Nanobody designs against an unannotated Actinomycetota protein

Target, an unannotated protein from Actinomycetota (possibly a single domain of it): MGQTAGMDRSNPSLGCTYFNQLSYRYVAGDADAILELDVTDDLRGPNGGVHAGITSVLADVAGAMAIAARTERGGATSSVSVHCLAPAKVGPLRATANMLRASKNSAIADVQVTDVGNDGRLVAVAHITCGLFAAS

Starting nanobody, numbered sequentially along the chain: QVQLQESGGGLVQPGGSLRLSCAASGSTFIFDFMGWYRQDPGKGRELVALIDIGGGTNYAGSVKGRFTISRDNAKNTVYLEMSSLKPEDTAVYYCNAFTFPSPSLFGLFWGQGTQVTVSS

The predicted pose of the binder on its target:
């Protein structure tokens, strides 16, 4: 446990306790990255829809994965712009991400979030901008 | 500092089997996805197999039914069991790992590659 200050080595997901419960599923397809997230009741806000913060984290992760796949580099998100278009009710939520552009040390991805269990309804659109670390 | 080291490549006859391993060292990050890619000379890397935290897998169509990916989180290691190998599987195989150590950070790590050659 001494090596896991701020991160738990026995938990392979995230070091952040608020997001440890999120289990992203990779989906093969024609985008740079497609991730799905099952909707559980603990993700819902007072109106019964998935909290916009959860949708935003899903978009950020999918965008980052798309950028990583295209650039083969890790990085850090510098901005997250999310427009919530409709309540996300049923799930799974599917984030479909494509890198739009990369510069020397930055990149931007487009992400569309659909509610698969609600006829694929578009529930959010996002742009994710990342700074890129040096290639390893 | 994170290092990924592949092992298990080599020369094998068609129809043969190999087991690739990739061990991560120096990591304080939890890997959300681990996978295997391969690369022919003069081409980009193509995904062979990917495994997520929960054990969910994805395979390229050309390897489904012949290759099996697995991971051992206690050893921070990913494996690729390759069977019924064909000359078309000849490539350099790269291990990678992708992680979100926090919501705003992502890490992508690559191994150095291991050669698999399938020839009679």
């Amino acid at each position: 446990m001494g090596q896991t200050a701020g991160m738990d080595r026995s938990n392979p997901s995230l070091g952040c306790t608020y997001f440890n419960q999120l289990s992203y599923r990779y989906v093969a397809g024609d985008a740079d990255a497609i991730l799905e997230l099952d909707v559980t009741d603990d993700l819902r806000g007072p109106n019964g829809g998935v909290h916009a913060g959860i949708t935003s984290v899903l978009a950020d992760v999918a965008g980052a994965m798309a950028i990583a796949a295209r650039t083969e580099r890790g990085g850090a998100t510098s901005s997250v712009s999310v427009h919530c278009l409709a309540p996300a009710k049923v799930g799974p939520l599917r984030a479909t991400a494509n890198m739009l552009r990369a510069s020397k040390n930055s990149a931007i991805a487009d992400v569309q979030v659909t509610d698969v269990g609600n006829d694929g309804r578009l529930v959010a659109v996002a742009h994710i901008t990342c700074g890129l670390f040096a290639a390893s | 500092q994170v290092q990924l080291q592949e092992s298990g490549g080599g020369l094998v006859q068609p129809g043969g089997s190999l087991r690739l391993s990739c061990a991560a060292s120096g990591s304080t990050f939890i890997f959300d996805f681990m996978g295997w890619y391969r690369q022919d000379p003069g081409k980009g890397r193509e995904l062979v197999a990917l495994i997520d935290i929960g054990g969910g897998t994805n395979y390229a169509g050309s390897v489904k039914g012949r290759f099996t990916i697995s991971r051992d989180n206690a050893k921070n290691t990913v494996y690729l069991e390759m069977s019924s190998l064909k000359p078309e599987d000849t490539a350099v195989y790269y291990c990678n790992a992708f992680t979100f150590p926090s919501p705003s950070l992502f890490g992508l790590f690559w191994g150095q590659g291991t050669q698999v050659t399938v020839s009679s």

All structures and binding outcomes here are computed predictions, not measurements.

1. The predicted affinity conferred by D32E/L105M about equals that of the starting design, which remains the template. In CDR1, D32 has no steady partner, and the longer E32 only grazes target Y24. In CDR3, M105 lies against target A76 and F133 as leucine does, suggesting that either hydrophobic chain suits this patch. The pose shifts, and binder P103 leaves target F19.

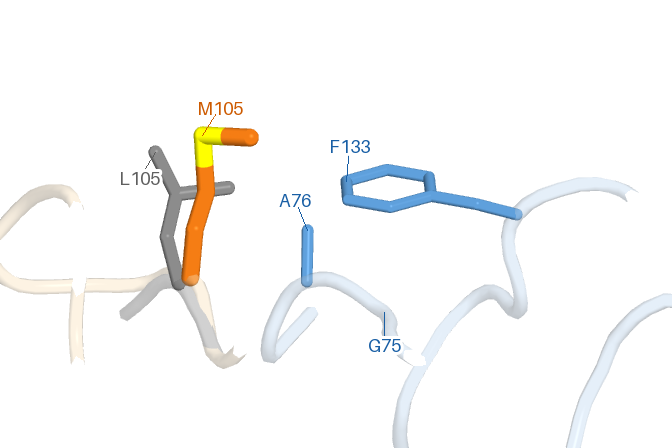
L105M, with the old side chain gray, the new one orange, and target G75, A76 and F133 blue. Each close-up shows one of several predicted models, with close polar atoms joined by dashes; a bond that most other predictions lack is treated as absent in the text.

2. Under D32M/G107L, predicted affinity moves upward, and both edits enter the template. M32 packs against target Y24, plausibly because an uncharged, flexible chain suits an aromatic ring better than aspartate or glutamate does. Binder position 107 trades a glancing contact with target G74 for one with F133. As the pose shifts, binder F100, S104 and F106 gain packing on target A64, T77 and A76 respectively, while binder L105 loses A76. Neither edit can be credited alone.

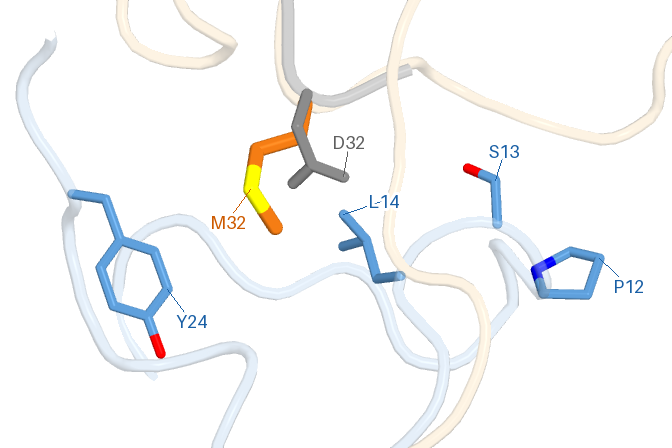
D32M with target P12, S13, L14 and Y24.

3. Following I53D/G56R, the nanobody is expected to bind about as tightly as the template, which is kept. In CDR2, position 53 exchanges packing on target L14 for a salt bridge with target R9. R56 reaches target R25, where glycine makes no steady contact, but this brings two positive charges together. Gains and costs may cancel.

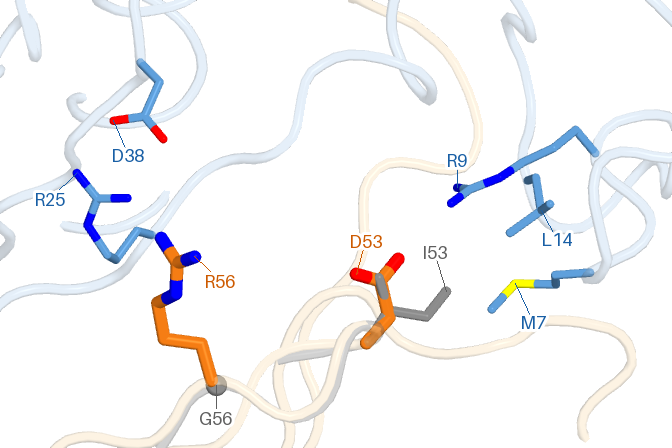
I53D/G56R with target M7, R9, L14, R25 and D38.

4. The bottom line on Y59W/P101W is essentially unchanged predicted binding, so the template stands. Neither aromatic residue at CDR2 position 59 engages the target steadily. In CDR3, W101 rests against target G15, replacing the backbone hydrogen bond that P101 makes there, and binder F98 picks up target A64. The added bulk brings no evident benefit.

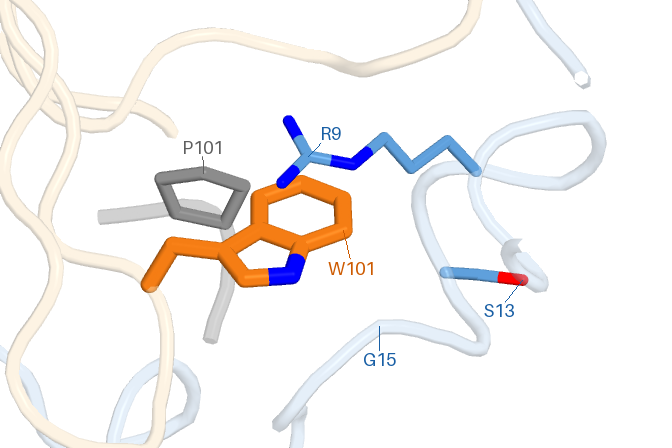
P101W with target R9, S13 and G15.

5. Following G56R/N58A/L105I, the modelled complex is more stable, and this design becomes the template. R56 again lies against the like-charged target R25, but now also hydrogen-bonds to target S23 and forms a salt bridge with D38. A58 keeps asparagine's packing on target Y26, giving up a hydrogen bond to that backbone and contact with target A28. I105 retains target F133, while binder S104 and F106 lose some packing. Since G56R is also part of the neutral design 3, its value may depend on its neighbours.

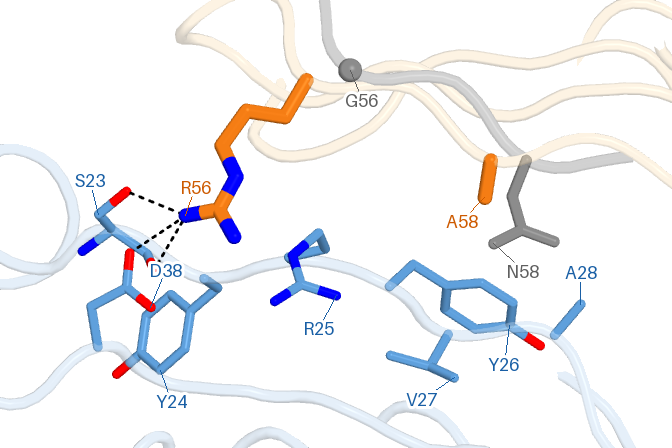
G56R/N58A with target S23 through A28 and D38.

6. When introduced into this binder, F33Y/F100M has little effect on predicted binding, and neither edit is kept. Y33 in CDR1 holds target Y26 and M65 and adds a hydrogen bond to the Y24 backbone, but loses L35. M100 keeps only V61 of the target F19, V61 and A64 that phenylalanine covers. Binder I105 and F106 gain target A76 and I67 respectively. A ring at position 100 appears dispensable.

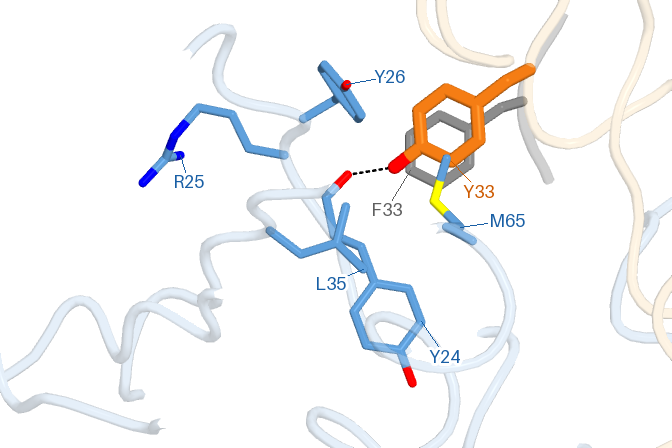
F33Y with target Y24, R25, Y26, L35 and M65.

7. The predicted affinity conferred by F33Y/F100R/F106M trails far behind that of the template, which stays. No reliable binding arrangement emerges, so the new contacts are unknown. F33Y is tolerated in design 6, which casts suspicion on the other edits. R100 would bring charge to the nonpolar target F19, V61 and A64, and M106 removes the ring seated among target A64, A68, G74, G75 and C130.

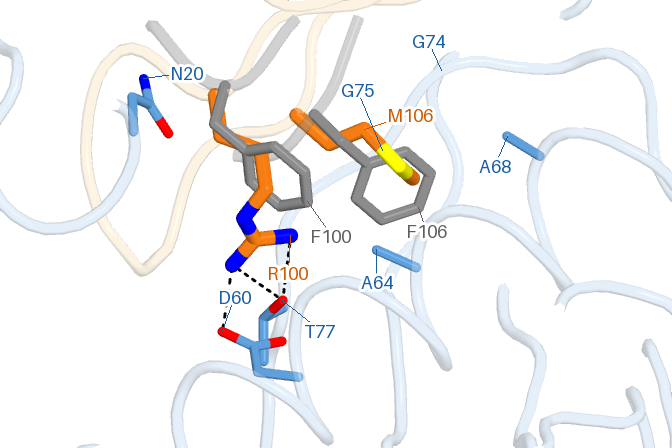
F100R/F106M with target residues including D60, A64, A68, G74 and G75.

8. Under G54R/F100V, computed affinity rises, and the template takes both edits. R54 gives CDR2 packing and a hydrogen bond with target S23, where glycine has no steady contact. V100 gives up phenylalanine's broad contact and only brushes target V61, while binder I105 gains target A76. The new polar contact may drive the gain, or the smaller valine may help CDR3 settle.

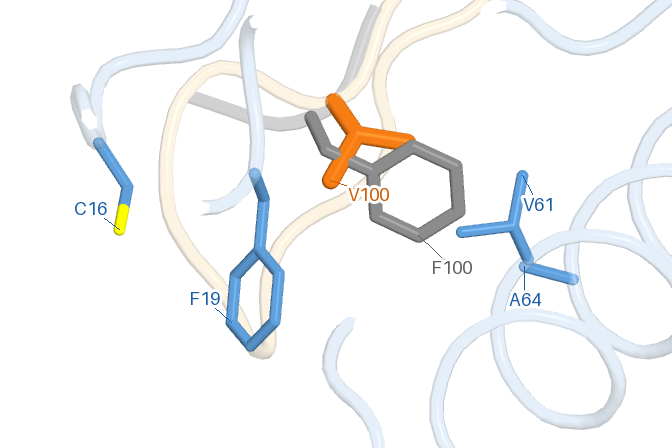
F100V with target C16, F19, V61 and A64.

9. Following D52W/I105K, the nanobody is predicted to bind far less tightly, and both edits are dropped. The complex cannot be modelled with confidence. In the template, D52 of CDR2 just reaches target Y24 and R25, so tryptophan may be too large there. I105 sits on target A76 and F133, a nonpolar patch unlikely to welcome lysine's charge. Either edit could be responsible.

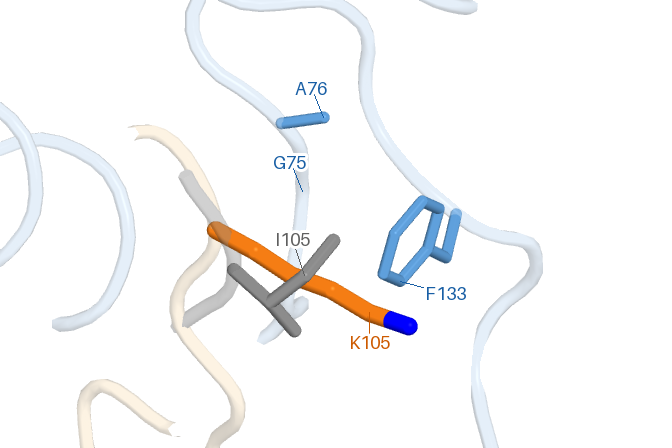
I105K with target G75, A76 and F133.

10. For F33L/L108W, the bottom line is much poorer predicted binding, leaving the template unchanged. L33 keeps target Y26 and M65 but lacks the ring's reach to Y24 and L35. In CDR3, W108 retains target A68 and E72, adds M65 and A69, and loses R73. Binder R54 moves from target S23 to the N20 backbone, and binder L47 leaves target Y26. The new contacts apparently fail to repay those displaced.

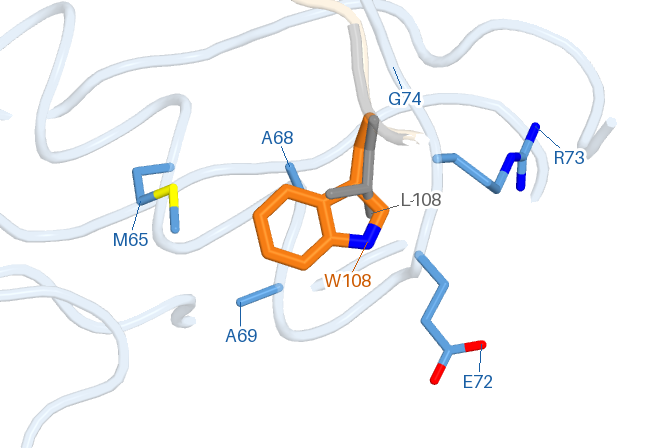
L108W with target M65, A68, A69, E72, R73 and G74.

11. Following F106Y/L108G, the modelled complex is much less stable, and the template is retained. Y106 reproduces phenylalanine's contacts, including the backbone hydrogen bond with target G75. G108 loses leucine's packing on target A68, E72 and R73 and merely skims G74, while binder R54 and I105 also lose packing. Removing leucine is the more visible cause, although burying the tyrosine hydroxyl could also carry a cost.

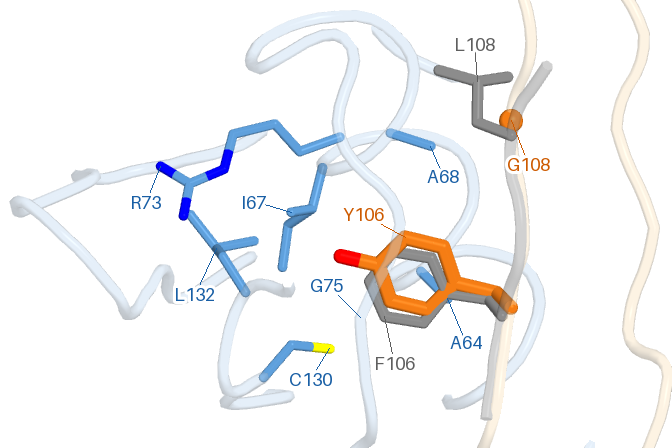
F106Y/L108G with target residues including A64, A68, R73, G75 and C130.

12. Introducing A58I/T99Y severely impairs predicted binding, so neither edit is adopted. I58 extends beyond alanine's partner, target Y26, to V27 and A28. Y99 in CDR3 grazes target S13 and L14, where threonine has no steady contact. Binder F31 gains target N20, but binder M32, L47 and R54 lose their Y24 packing, Y26 packing and S23 hydrogen bond with the target. The larger side chains may push the nanobody off these anchors.

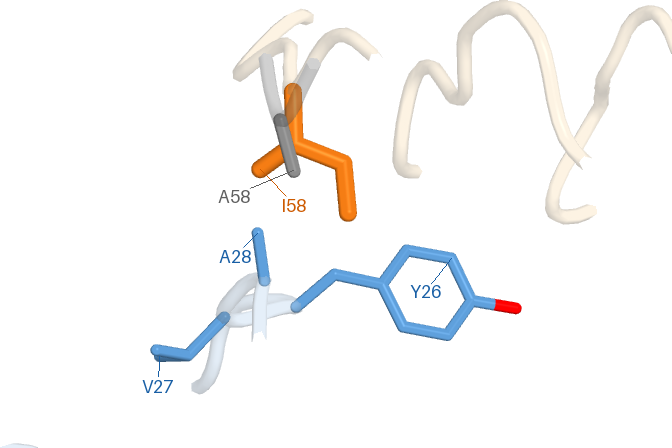
A58I with target Y26, V27 and A28.

13. The computed affinity conferred by T28D/F98L/V100F falls far below that of the template, which is kept. In CDR1, D28 packs against target S13 and L14, whereas threonine only brushes P12. In CDR3, L98 keeps target M65 but loses A64 and A68, while F100 spreads over target F19, V61 and M65. The pose shifts, separating binder M32, F33 and L47 from target Y24, L35 and Y26 respectively. Losing the F98 ring is one plausible cause.

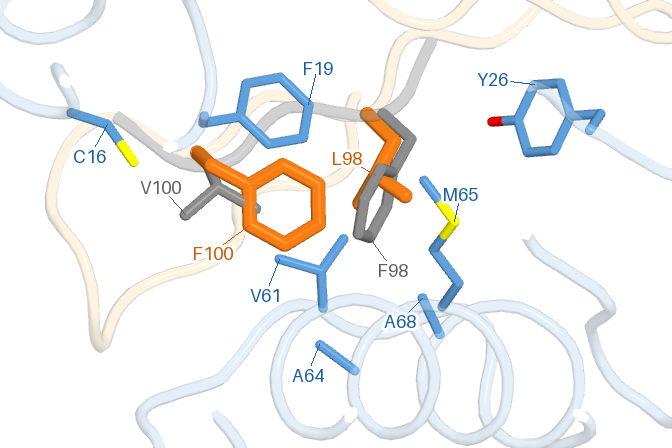
F98L/V100F with target residues including F19, V61, A64, M65 and A68.

14. Under I53D/T57P, predicted affinity moves upward, and both CDR2 edits join the template. Neither old residue has a steady target contact. D53 only grazes target S23, without the salt bridge of design 3, and P57 has no steady partner. Binder F33 gains target R25, but the contacts explain little of the improvement. Proline may stiffen the loop in a useful shape.

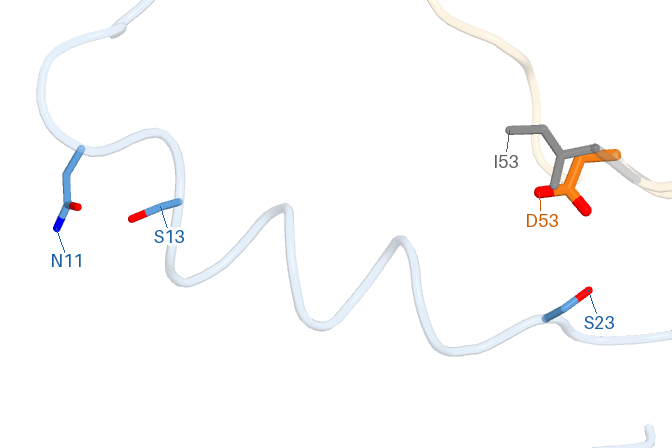
I53D with target N11, S13 and S23.

15. Following V100F/S102T, the nanobody is expected to bind about as tightly as the template, which stays in place. F100 adds target D60 and A64 to valine's contact with V61. T102, unlike serine, lightly touches target G15 and C16, while binder I105 loses target A76. Wider contact at position 100 brings no net gain here.

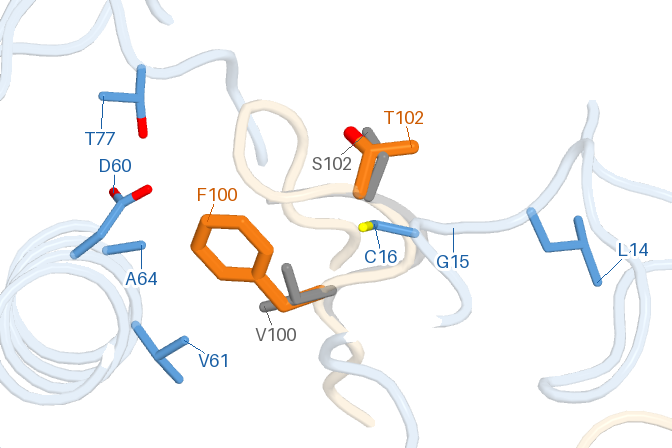
V100F/S102T with target residues including G15, C16, D60, V61 and A64.

16. The bottom line on R56S/F98V is far weaker predicted binding, and the template holds. S56 loses arginine's hydrogen bond to target S23 and scarcely reaches R25. V98 only skims target M65, where phenylalanine covers A64, M65 and A68. Both edits shorten an engaged side chain. Together with design 13, this suggests that position 98 needs its ring, though neither design isolates it.

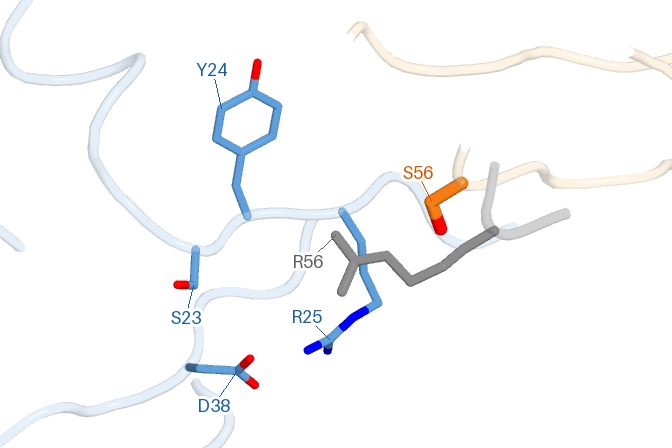
R56S with target S23, Y24, R25 and D38.

17. Following T28D/V100F, the complex is predicted to be far less stable, and the edits are discarded. Neither T28 nor D28 contacts the target steadily, while F100 adds target F19 and A64 to V61. As in design 13, binder F31 gains target N20, and binder M32 and F33 lose target Y24 and L35. Because V100F is tolerated in design 15, T28D is the likelier cause, perhaps by rearranging CDR1.

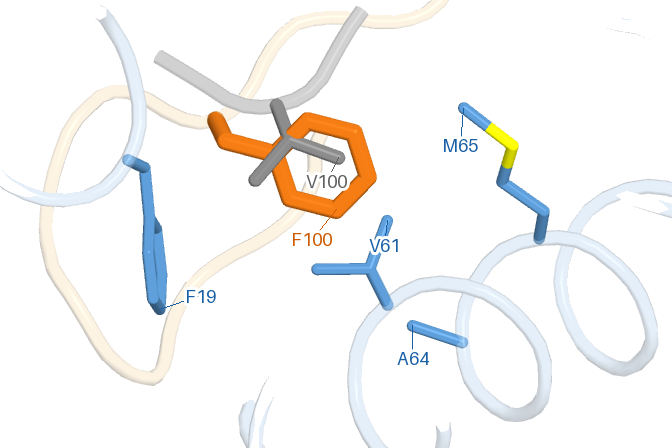
V100F with target F19, V61, A64 and M65.

The best overall is design 14, which carries D32M/I53D/G54R/G56R/T57P/N58A/F100V/L105I/G107L. It is predicted to bind far better than the starting nanobody, and its interface is modelled with confidence.

Final sequence: QVQLQESGGGLVQPGGSLRLSCAASGSTFIFMFMGWYRQDPGKGRELVALIDDRGRPAYAGSVKGRFTISRDNAKNTVYLEMSSLKPEDTAVYYCNAFTVPSPSIFLLFWGQGTQVTVSS

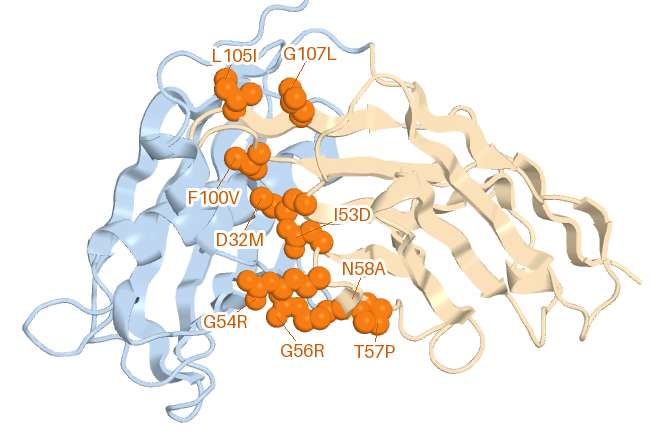
The whole final complex, with the target pale blue, the binder pale orange and side chains that differ from the start as orange spheres.

The predictions favor a hydrophobic CDR3 laid across the target's helix and adjoining strand. Binder F98 covers target A64, M65 and A68, and binder F106 sits among target A64, A68, G74, G75 and C130. The backbones of binder S104 and F106 hydrogen-bond to target T77 and G75. Position 105 suits isoleucine, leucine or methionine against target A76 and F133, and position 108 suits leucine against target A68, E72 and R73. Valine is enough at position 100.

At the target's S23–Y26 loop, they favor a binder with methionine at 32, an aromatic ring at 33, arginines at 54 and 56, and a small residue at 58, supported by the D53/P57 pair. The framework also contributes, with L47 on target Y26 and R45 and W110 on target E72.

They disfavor positive charge at binder positions 100 and 105, aspartate at 28, smaller side chains at 33, 56, 98, 106 and 108, and added bulk at 52, 58, 99 and 108. Each warning is inferred from combined edits. Extra contacts tend not to help when they displace the binder's hold on target S23, Y24 and Y26.